# Designing a nanobody against MepB

The target is the bacterial protein MepB.

Target sequence: MEELNTIIMFKELENNITEFKVTNLYKDNWNDEYEALNLSVNDKSAKSRLAKKTPKKKGYFLTLWQKDQENNNTPYNYSEFKDLLIVNILDENHKGQFVFPKEVLAERSILRTNEYNGKMAFRVYPTWEDNLNVSATKAQRWQSRYFHDLTHVRDLKKIKSLYFDN

Starting nanobody, numbered sequentially along the chain: QVQLVETGGGLVQPGGSLRLSCAASGFTFSSYVMGWARQVPGKGLEWVSYIFSDGLTVYQDSVKGRFTISRDNAKSTVYLQMNSLKPEDTAVYYCATIEVNYRSFTAKASWGQGTQVTVSS

This is the structural model for those sequences.
């Protein structure tokens, strides 16, 4: 039931947060190894991924690519992307979720714009990752603004802020 | 004791339709996630569709638009309407009831015996 893990995470949030409504949930076309989903949370559209721990490296890895008309892998464009990218973390000891606005992804050159080429994959560093090199520390620092920890206690105020941007 | 009995499988030509039914007993049907999975020859078990107690449905990419999952809580029955069937849909289809753990974000399925669907000329 690996693909169901992410759906359960969203349903748990819906069950515990009155304003949190999940609709239009369906499997994404590509990136199958990362529980790739599309959904809406209230009026915000999103893509979802379950990031994976990889051997010999800190942080968690995910792919975020589409097929162009020639069937080649290419980054997503900012202009057509969903409102949010949600990156879920679920491992034996830790659980968490990044909620990235598309504007942040463009600023960080993950989404393609006139100014930036975009990326087809990237790594995320939850706040529990330590002993990071300089590059990973910089990544963790900007990413932490969009992260909420689900391991023990939900920070309901932060979760609502991330999804509803008030 | 959980019991799940699938019916409605059979042989059908490409482009045809079948409706699978799964009668359930031994648990509070209306509060459980129900679903369908299939065993394609030479491949592992793959999920096809889920339906949550609140009616939210999820479909595998290859069946979206062709298959429809539904439930009748009064009859403790889940259905899979399969339209526009293709040879690659040939499989044993299993009904599942899914016990969800919202703390660990995991699920535990109980399965029926399965019903054979064969799509062939």
């Amino acid at each position: 039931m690996e693909e169901l893990n992410t759906i359960i995470m969203f349903k748990e949030l819906e069950n515990n947060i009155t304003e949190f409504k999940v609709t239009n949930l369906y499997k994404d076309n590509w990136n199958d190894e990362y529980e790739a989903l599309n959904l809406s949370v209230n009026d915000k559209s999103a893509k979802s991924r379950l990031a994976k721990k990889t051997p010999k490296k800190k942080g968690y890895f995910l792919t975020l690519w589409q097929k162009d008309q020639e069937n080649n892998n290419t980054p997503y464009n900012y202009s057509e992307f969903k409102d949010l990218l949600i990156v879920n973390i679920l491992d034996e000891n830790h659980k968490g979720q990044f909620v990235f606005p598309k504007e942040v992804l463009a600023e960080r050159s993950i989404l393609r714009t006139n100014e930036y080429n975009g990326k087809m994959a990237f790594r995320v560093y939850p706040t529990w990752e330590d002993n990071l090199n300089v590059s990973a520390t910089k990544a963790q620092r900007w990413q932490s603004r969009y992260f909420h920890d689900l391991t023990h206690v939900r920070d309901l105020k932060k979760i609502k802020s991330l999804y509803f941007d008030n | 004791q959980v019991q799940l009995v699938e019916t409605g499988g059979g042989l059908v030509q490409p482009g045809g339709s079948l409706r699978l039914s799964c009668a359930a007993s031994g648990f509070t049907f209306s509060s459980y996630v129900m679903g369908w999975a299939r065993q394609v020859p030479g491949k592992g078990l793959e999920w096809v569709s889920y339906i949550f107690s609140d009616g939210l449905t999820v479909y595998q990419d290859s069946v979206k638009g062709r298959f429809t999952i539904s439930r009748d809580n009064a009859k403790s029955t889940v259905y899979l309407q399969m339209n526009s069937l293709k040879p690659e849909d040939t499989a044993v289809y299993y009904c599942a009831t899914i016990e969800v753990n919202y703390r660990s974000f995991t699920a535990k399925a109980s399965w029926g015996q399965g019903t054979q669907v064969t799509v062939s000329s």

All structures here are computer models of the nanobody with its target, and the binding outcomes are predicted from them rather than measured.

## CDR2 and its neighbours

The first trial makes the nanobody edit L56I, and predicted affinity is much lower. L56, in CDR2, rests against the target's K11 and V22, but the isoleucine variant cannot be placed on MepB with confidence. The contacts do not explain why so small a change costs so much. The starting sequence remains the working design.

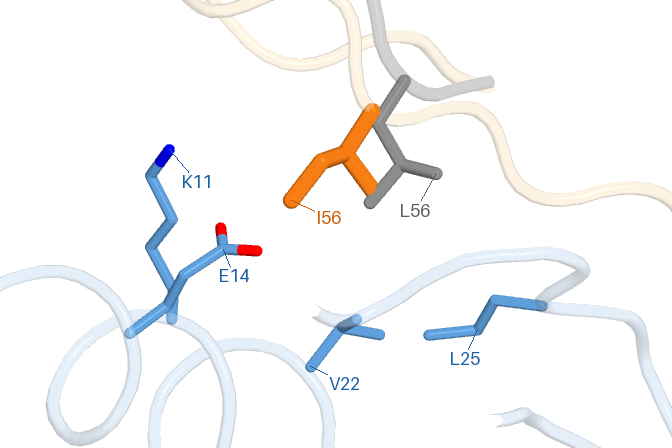
L56I near the target's K11, E14, V22 and L25, with the old side chain gray, the new one orange and target residues blue. Only one of the repeated predictions is pictured each time, with dashes for its possible hydrogen bonds; some don't hold up in repeat predictions, and the text doesn't count them.

Pairing F52Y in CDR2 with T106V in CDR3 gives much lower predicted affinity. F52 lies against MepB's I7 and K11, while T106 only grazes its N5 and I8. An added hydroxyl might fit poorly beside the greasy I7, but the variant has no reliable pose, and either edit could be responsible.

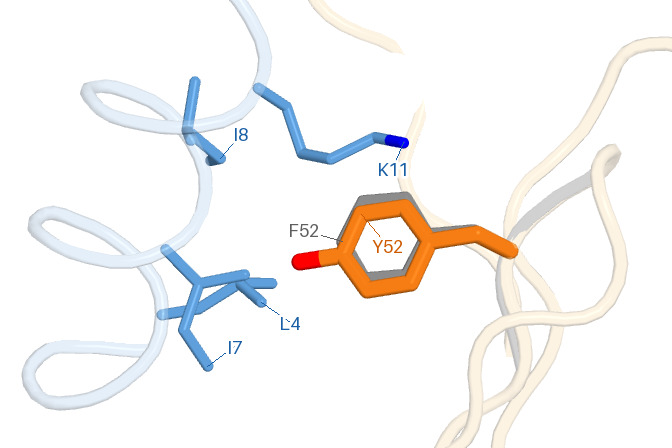
F52Y near the target's L4, I7, I8 and K11, with the variant laid onto the earlier design's pose.

With Y32R and V58Y, predicted affinity is higher. Position 32, in CDR1, makes no lasting target contact with either side chain. In CDR2, V58 reaches only the target's I7 and L25. Tyrosine keeps these, extends to Y26, K27 and L37, and hydrogen-bonds to E3, which the nanobody's W47 lets go. The ring's greater reach is the likely benefit, though this trial cannot separate the edits. Both enter the working design.

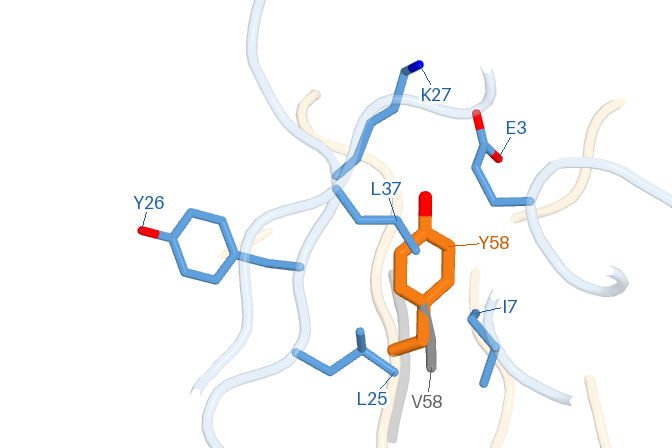
V58Y among the target's E3, I7, L25, Y26, K27 and L37.

## CDR3 and the N-terminal helix of MepB

Next come Y102S and S104R, both in CDR3, and predicted affinity is much lower. Y102 covers I8, K11 and E12 on the target helix, and S104 brushes the target's L90 and K95. No dependable pose emerges for the variant. Serine gives up the ring's broad surface, and arginine may put positive charge near K95, so either could hurt.

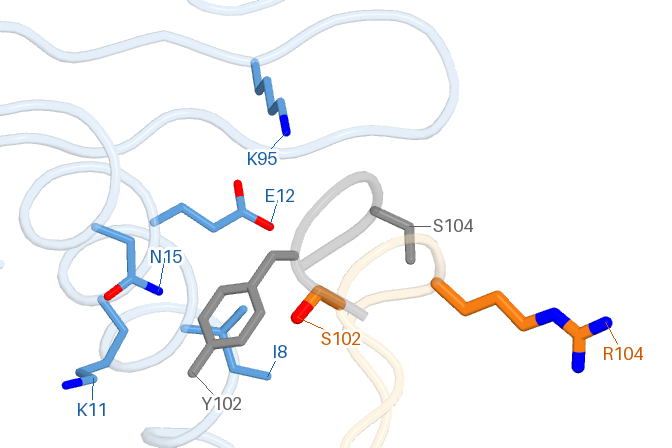
Y102S and S104R with the target's I8, K11, E12, N15 and K95.

Predicted affinity is higher with Y50L and F105T. In CDR2, Y50 touches MepB's L4 and I7 and hydrogen-bonds to the E2 backbone, whereas leucine only skims L4 and I7. In CDR3, F105 contacts the target's I8, M9, E12, L90 and K95. Threonine keeps I8 and L90, adds N5 and hydrogen-bonds to K95.

Elsewhere, the nanobody's Y58 loses its packing with E3 and L37, but its Y59 forms backbone hydrogen bonds with the target's L25 and K27. The smaller side chains may let CDR2 settle against that loop. Both edits are carried forward.

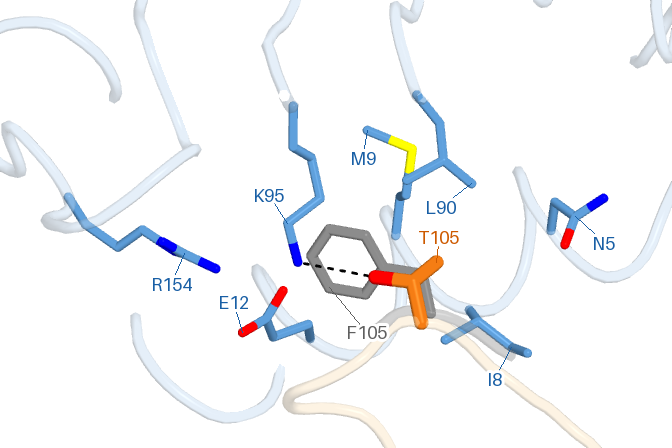
F105T with the target's N5, I8, M9, E12, L90, K95 and R154.

The CDR3 edits N101K and Y102K leave predicted affinity much lower. N101 has only a glancing contact with the target's I8, while Y102 spans I8, K11 and E12. Neither lysine holds a steady contact, and the nanobody's T105 loses its hydrogen bond to K95. Flexible, positive side chains seem a poor match here, perhaps because the target's K11 and K95 are also positive.

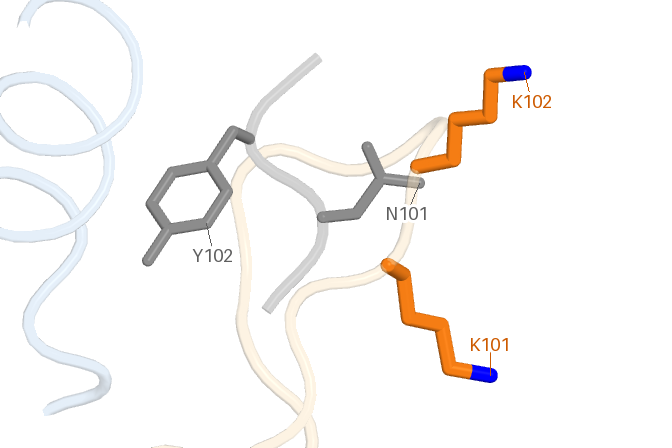
Y102K and N101K, with the old binder laid onto the new pose and no target residue close enough to be drawn.

## CDR2 along the target's L25 loop

For L56F, predicted affinity is lower. Phenylalanine keeps leucine's contacts with MepB's K11 and V22 and adds L25, but the backbone hydrogen bond between the nanobody's Y59 and L25 disappears. The bulkier ring may disturb that pairing, and L56 stays.

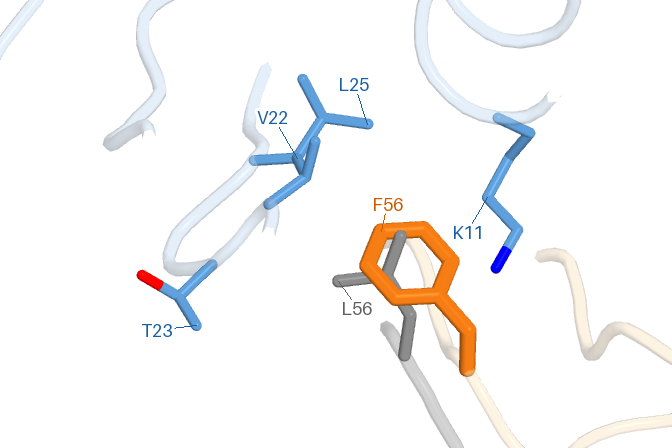
L56F beside the target's K11, V22, T23 and L25.

The next trial is Y58V alone, and predicted affinity is much lower. Valine still touches the target's I7 and L25 and, like the nanobody's L50, picks up M1. It no longer reaches Y26 or K27, however, and Y59 loses its backbone bonds to L25 and K27. This isolated edit shows that tyrosine matters in the working design, probably by holding CDR2 against the loop.

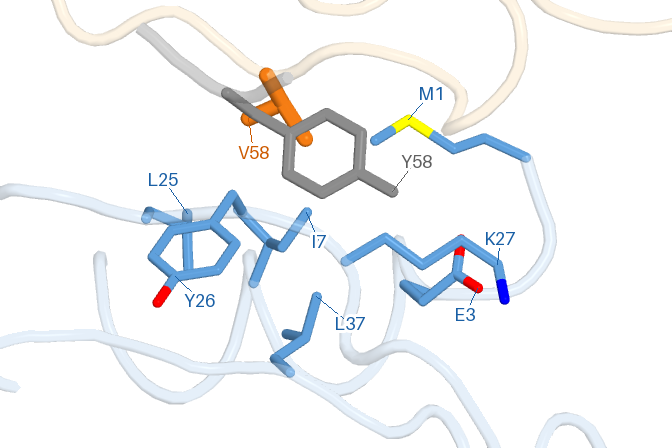
Y58V with the target's M1, E3, I7, L25, Y26, K27 and L37.

## Where CDR2 and CDR3 flank the helix

Combining L50I with Y102Q makes predicted affinity much lower. The light contact of position 50 with MepB's L4 and I7 shrinks to L4 alone. Glutamine replaces tyrosine's firm hold on I8, K11 and E12 with faint touches on I8, E12, N15 and K95. The nanobody's Y58 regains E3 and L37, and its D61 meets K27, yet these gains apparently cannot offset a looser grip on the helix.

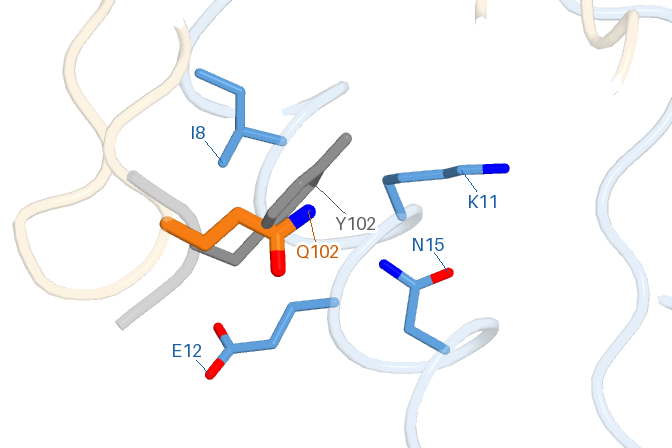
Y102Q near the target's I8, K11, E12 and N15.

When Y58V is joined by Y102F, predicted affinity is much lower. Phenylalanine preserves tyrosine's contacts with the target's I8, K11 and E12. Valine again gives up Y26 and K27, the nanobody's L50 gains M1, and Y59 loses its backbone bond to L25. Since Y58V is costly by itself, the result says little about F102.

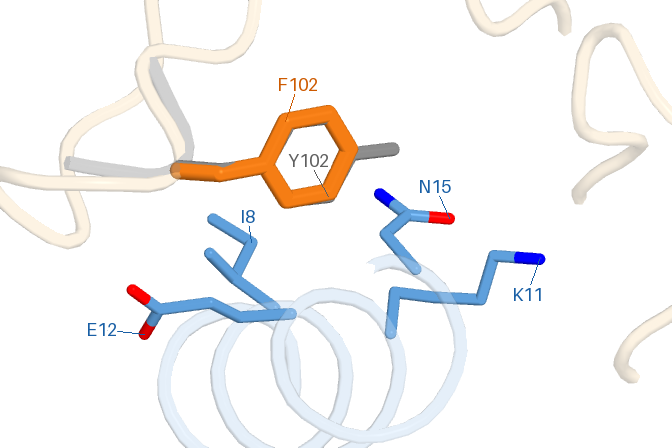
Y102F near the target's I8, K11, E12 and N15.

F52L and Y102T together also yield much lower predicted affinity. Both remove rings from the target helix, F52 from I7 and K11, and Y102 from I8, K11 and E12. The model finds no convincing placement for the variant. Lost surface is a plausible cause, but each edit's share is unknown.

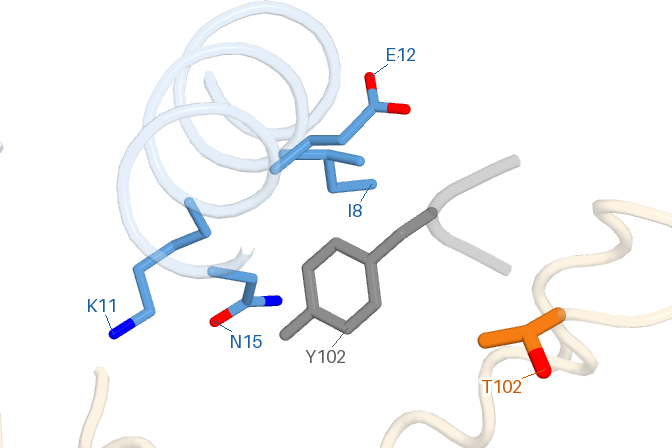
Y102T near the target's I8, K11, E12 and N15, with the variant laid onto the earlier design's pose.

## The patch around the target's L90

With T105W, predicted affinity is higher. Threonine contacts MepB's N5, I8 and L90 and hydrogen-bonds to K95. Tryptophan gives up that bond but lies against all these residues, plus M9 and L150. It also hydrogen-bonds to E12 and, through its backbone, to N5. The nanobody's W47 and L50 gain packing with the target's E2 and L4, respectively.

The indole seems well suited to this site, offering a wide face to the hydrophobic residues and an NH to the glutamate, which the original phenylalanine could not supply. W105 joins the working design.

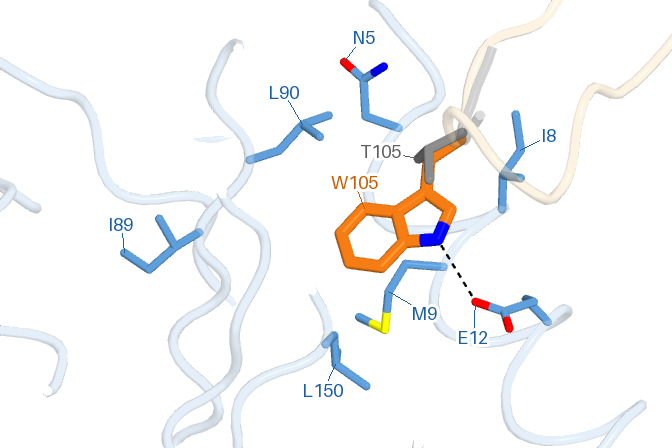
T105W among the target's N5, I8, M9, E12, I89, L90 and L150.

## Polar groups around the helix

Predicted affinity is lower for Y58F with Y102L. F58 keeps the contacts with the target's I7, L25, Y26 and K27, but lacks the hydroxyl and loses the hydrogen bond that Y58 now makes to E2. The nanobody's W47 also loses its packing with E2. At position 102, leucine retains the target's K11 and E12 but trades I8 for N15. Either edit could account for the drop.

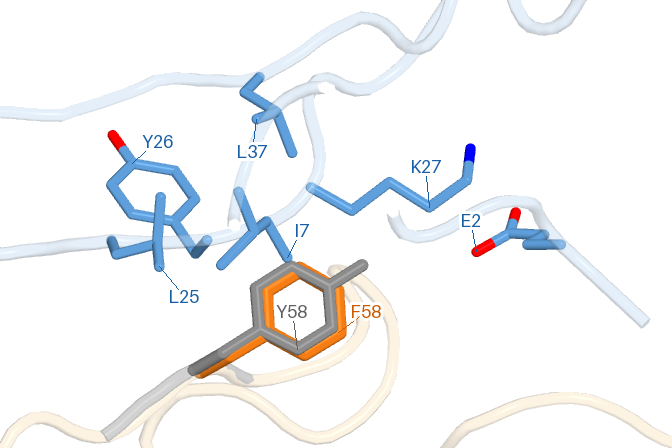
Y58F with the target's E2, I7, L25, Y26, K27 and L37.

L56T and R103I leave predicted affinity about the same. L56 here contacts MepB's K11, V22 and L25. Threonine keeps only K11 but hydrogen-bonds to it, perhaps making up for the lost packing. Position 103, in CDR3, bonds to the target's K95 through its backbone, which isoleucine does just as arginine did. Neither edit is kept.

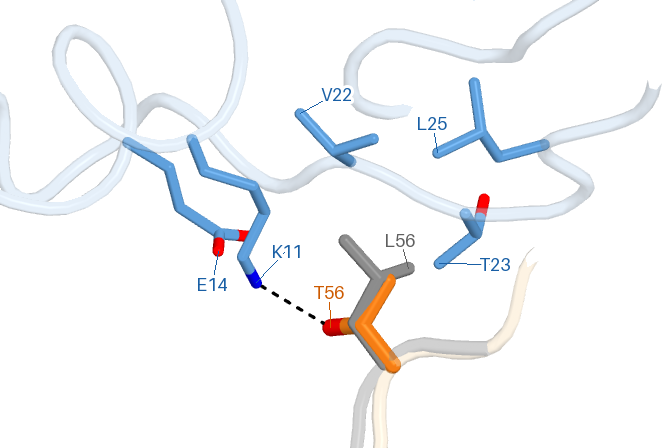
L56T beside the target's K11, E14, V22, T23 and L25.

After D54W, in CDR2, predicted affinity is much lower. D54 forms a salt bridge with the target's K11, despite sitting near the like-charged E14. Tryptophan merely leans on K11. The nanobody's Y58 gains a hydrogen bond to E3, but its framework loses contacts, L45 with M1 and W47 with E2 and L4. The salt bridge appears to be worth more than relief from E14.

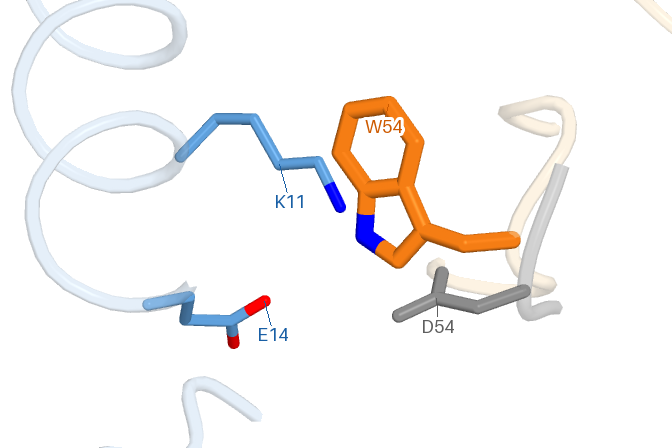
D54W beside the target's K11 and E14.

## The whole interface

The best design overall carries Y32R, Y50L, V58Y and F105W, the last reached by way of threonine. Its predicted affinity is much higher than the starting nanobody's, and its interface is modelled with confidence.

Final sequence: QVQLVETGGGLVQPGGSLRLSCAASGFTFSSRVMGWARQVPGKGLEWVSLIFSDGLTYYQDSVKGRFTISRDNAKSTVYLQMNSLKPEDTAVYYCATIEVNYRSWTAKASWGQGTQVTVSS

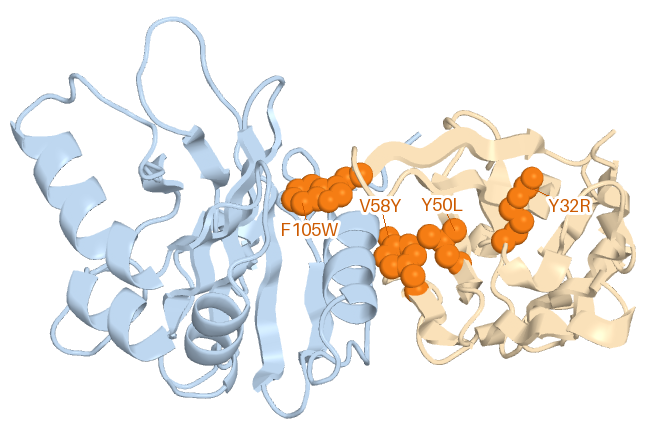
The final complex, with the target pale blue, the binder pale orange and side chains that differ from the start as orange spheres.

The predictions favor a binder that grips MepB's N-terminal helix and the surfaces on either side. The clearest preferences are tyrosine at nanobody position 58, spanning the target's I7 and L25 to K27; tryptophan at 105, covering the hydrophobic patch while bonding to E12; and aspartate at 54, paired with K11. Leucine suits 56, although threonine is tolerated alongside R103I. The rings of F52 and Y102 look worth keeping against the helix, though neither was edited alone. L50 and R32 also lack individual tests.

The models argue against valine at 58, isoleucine or phenylalanine at 56, tryptophan at 54, and paired lysines at 101 and 102. They also suggest preserving the backbone pairing between the nanobody's Y59 and the target loop.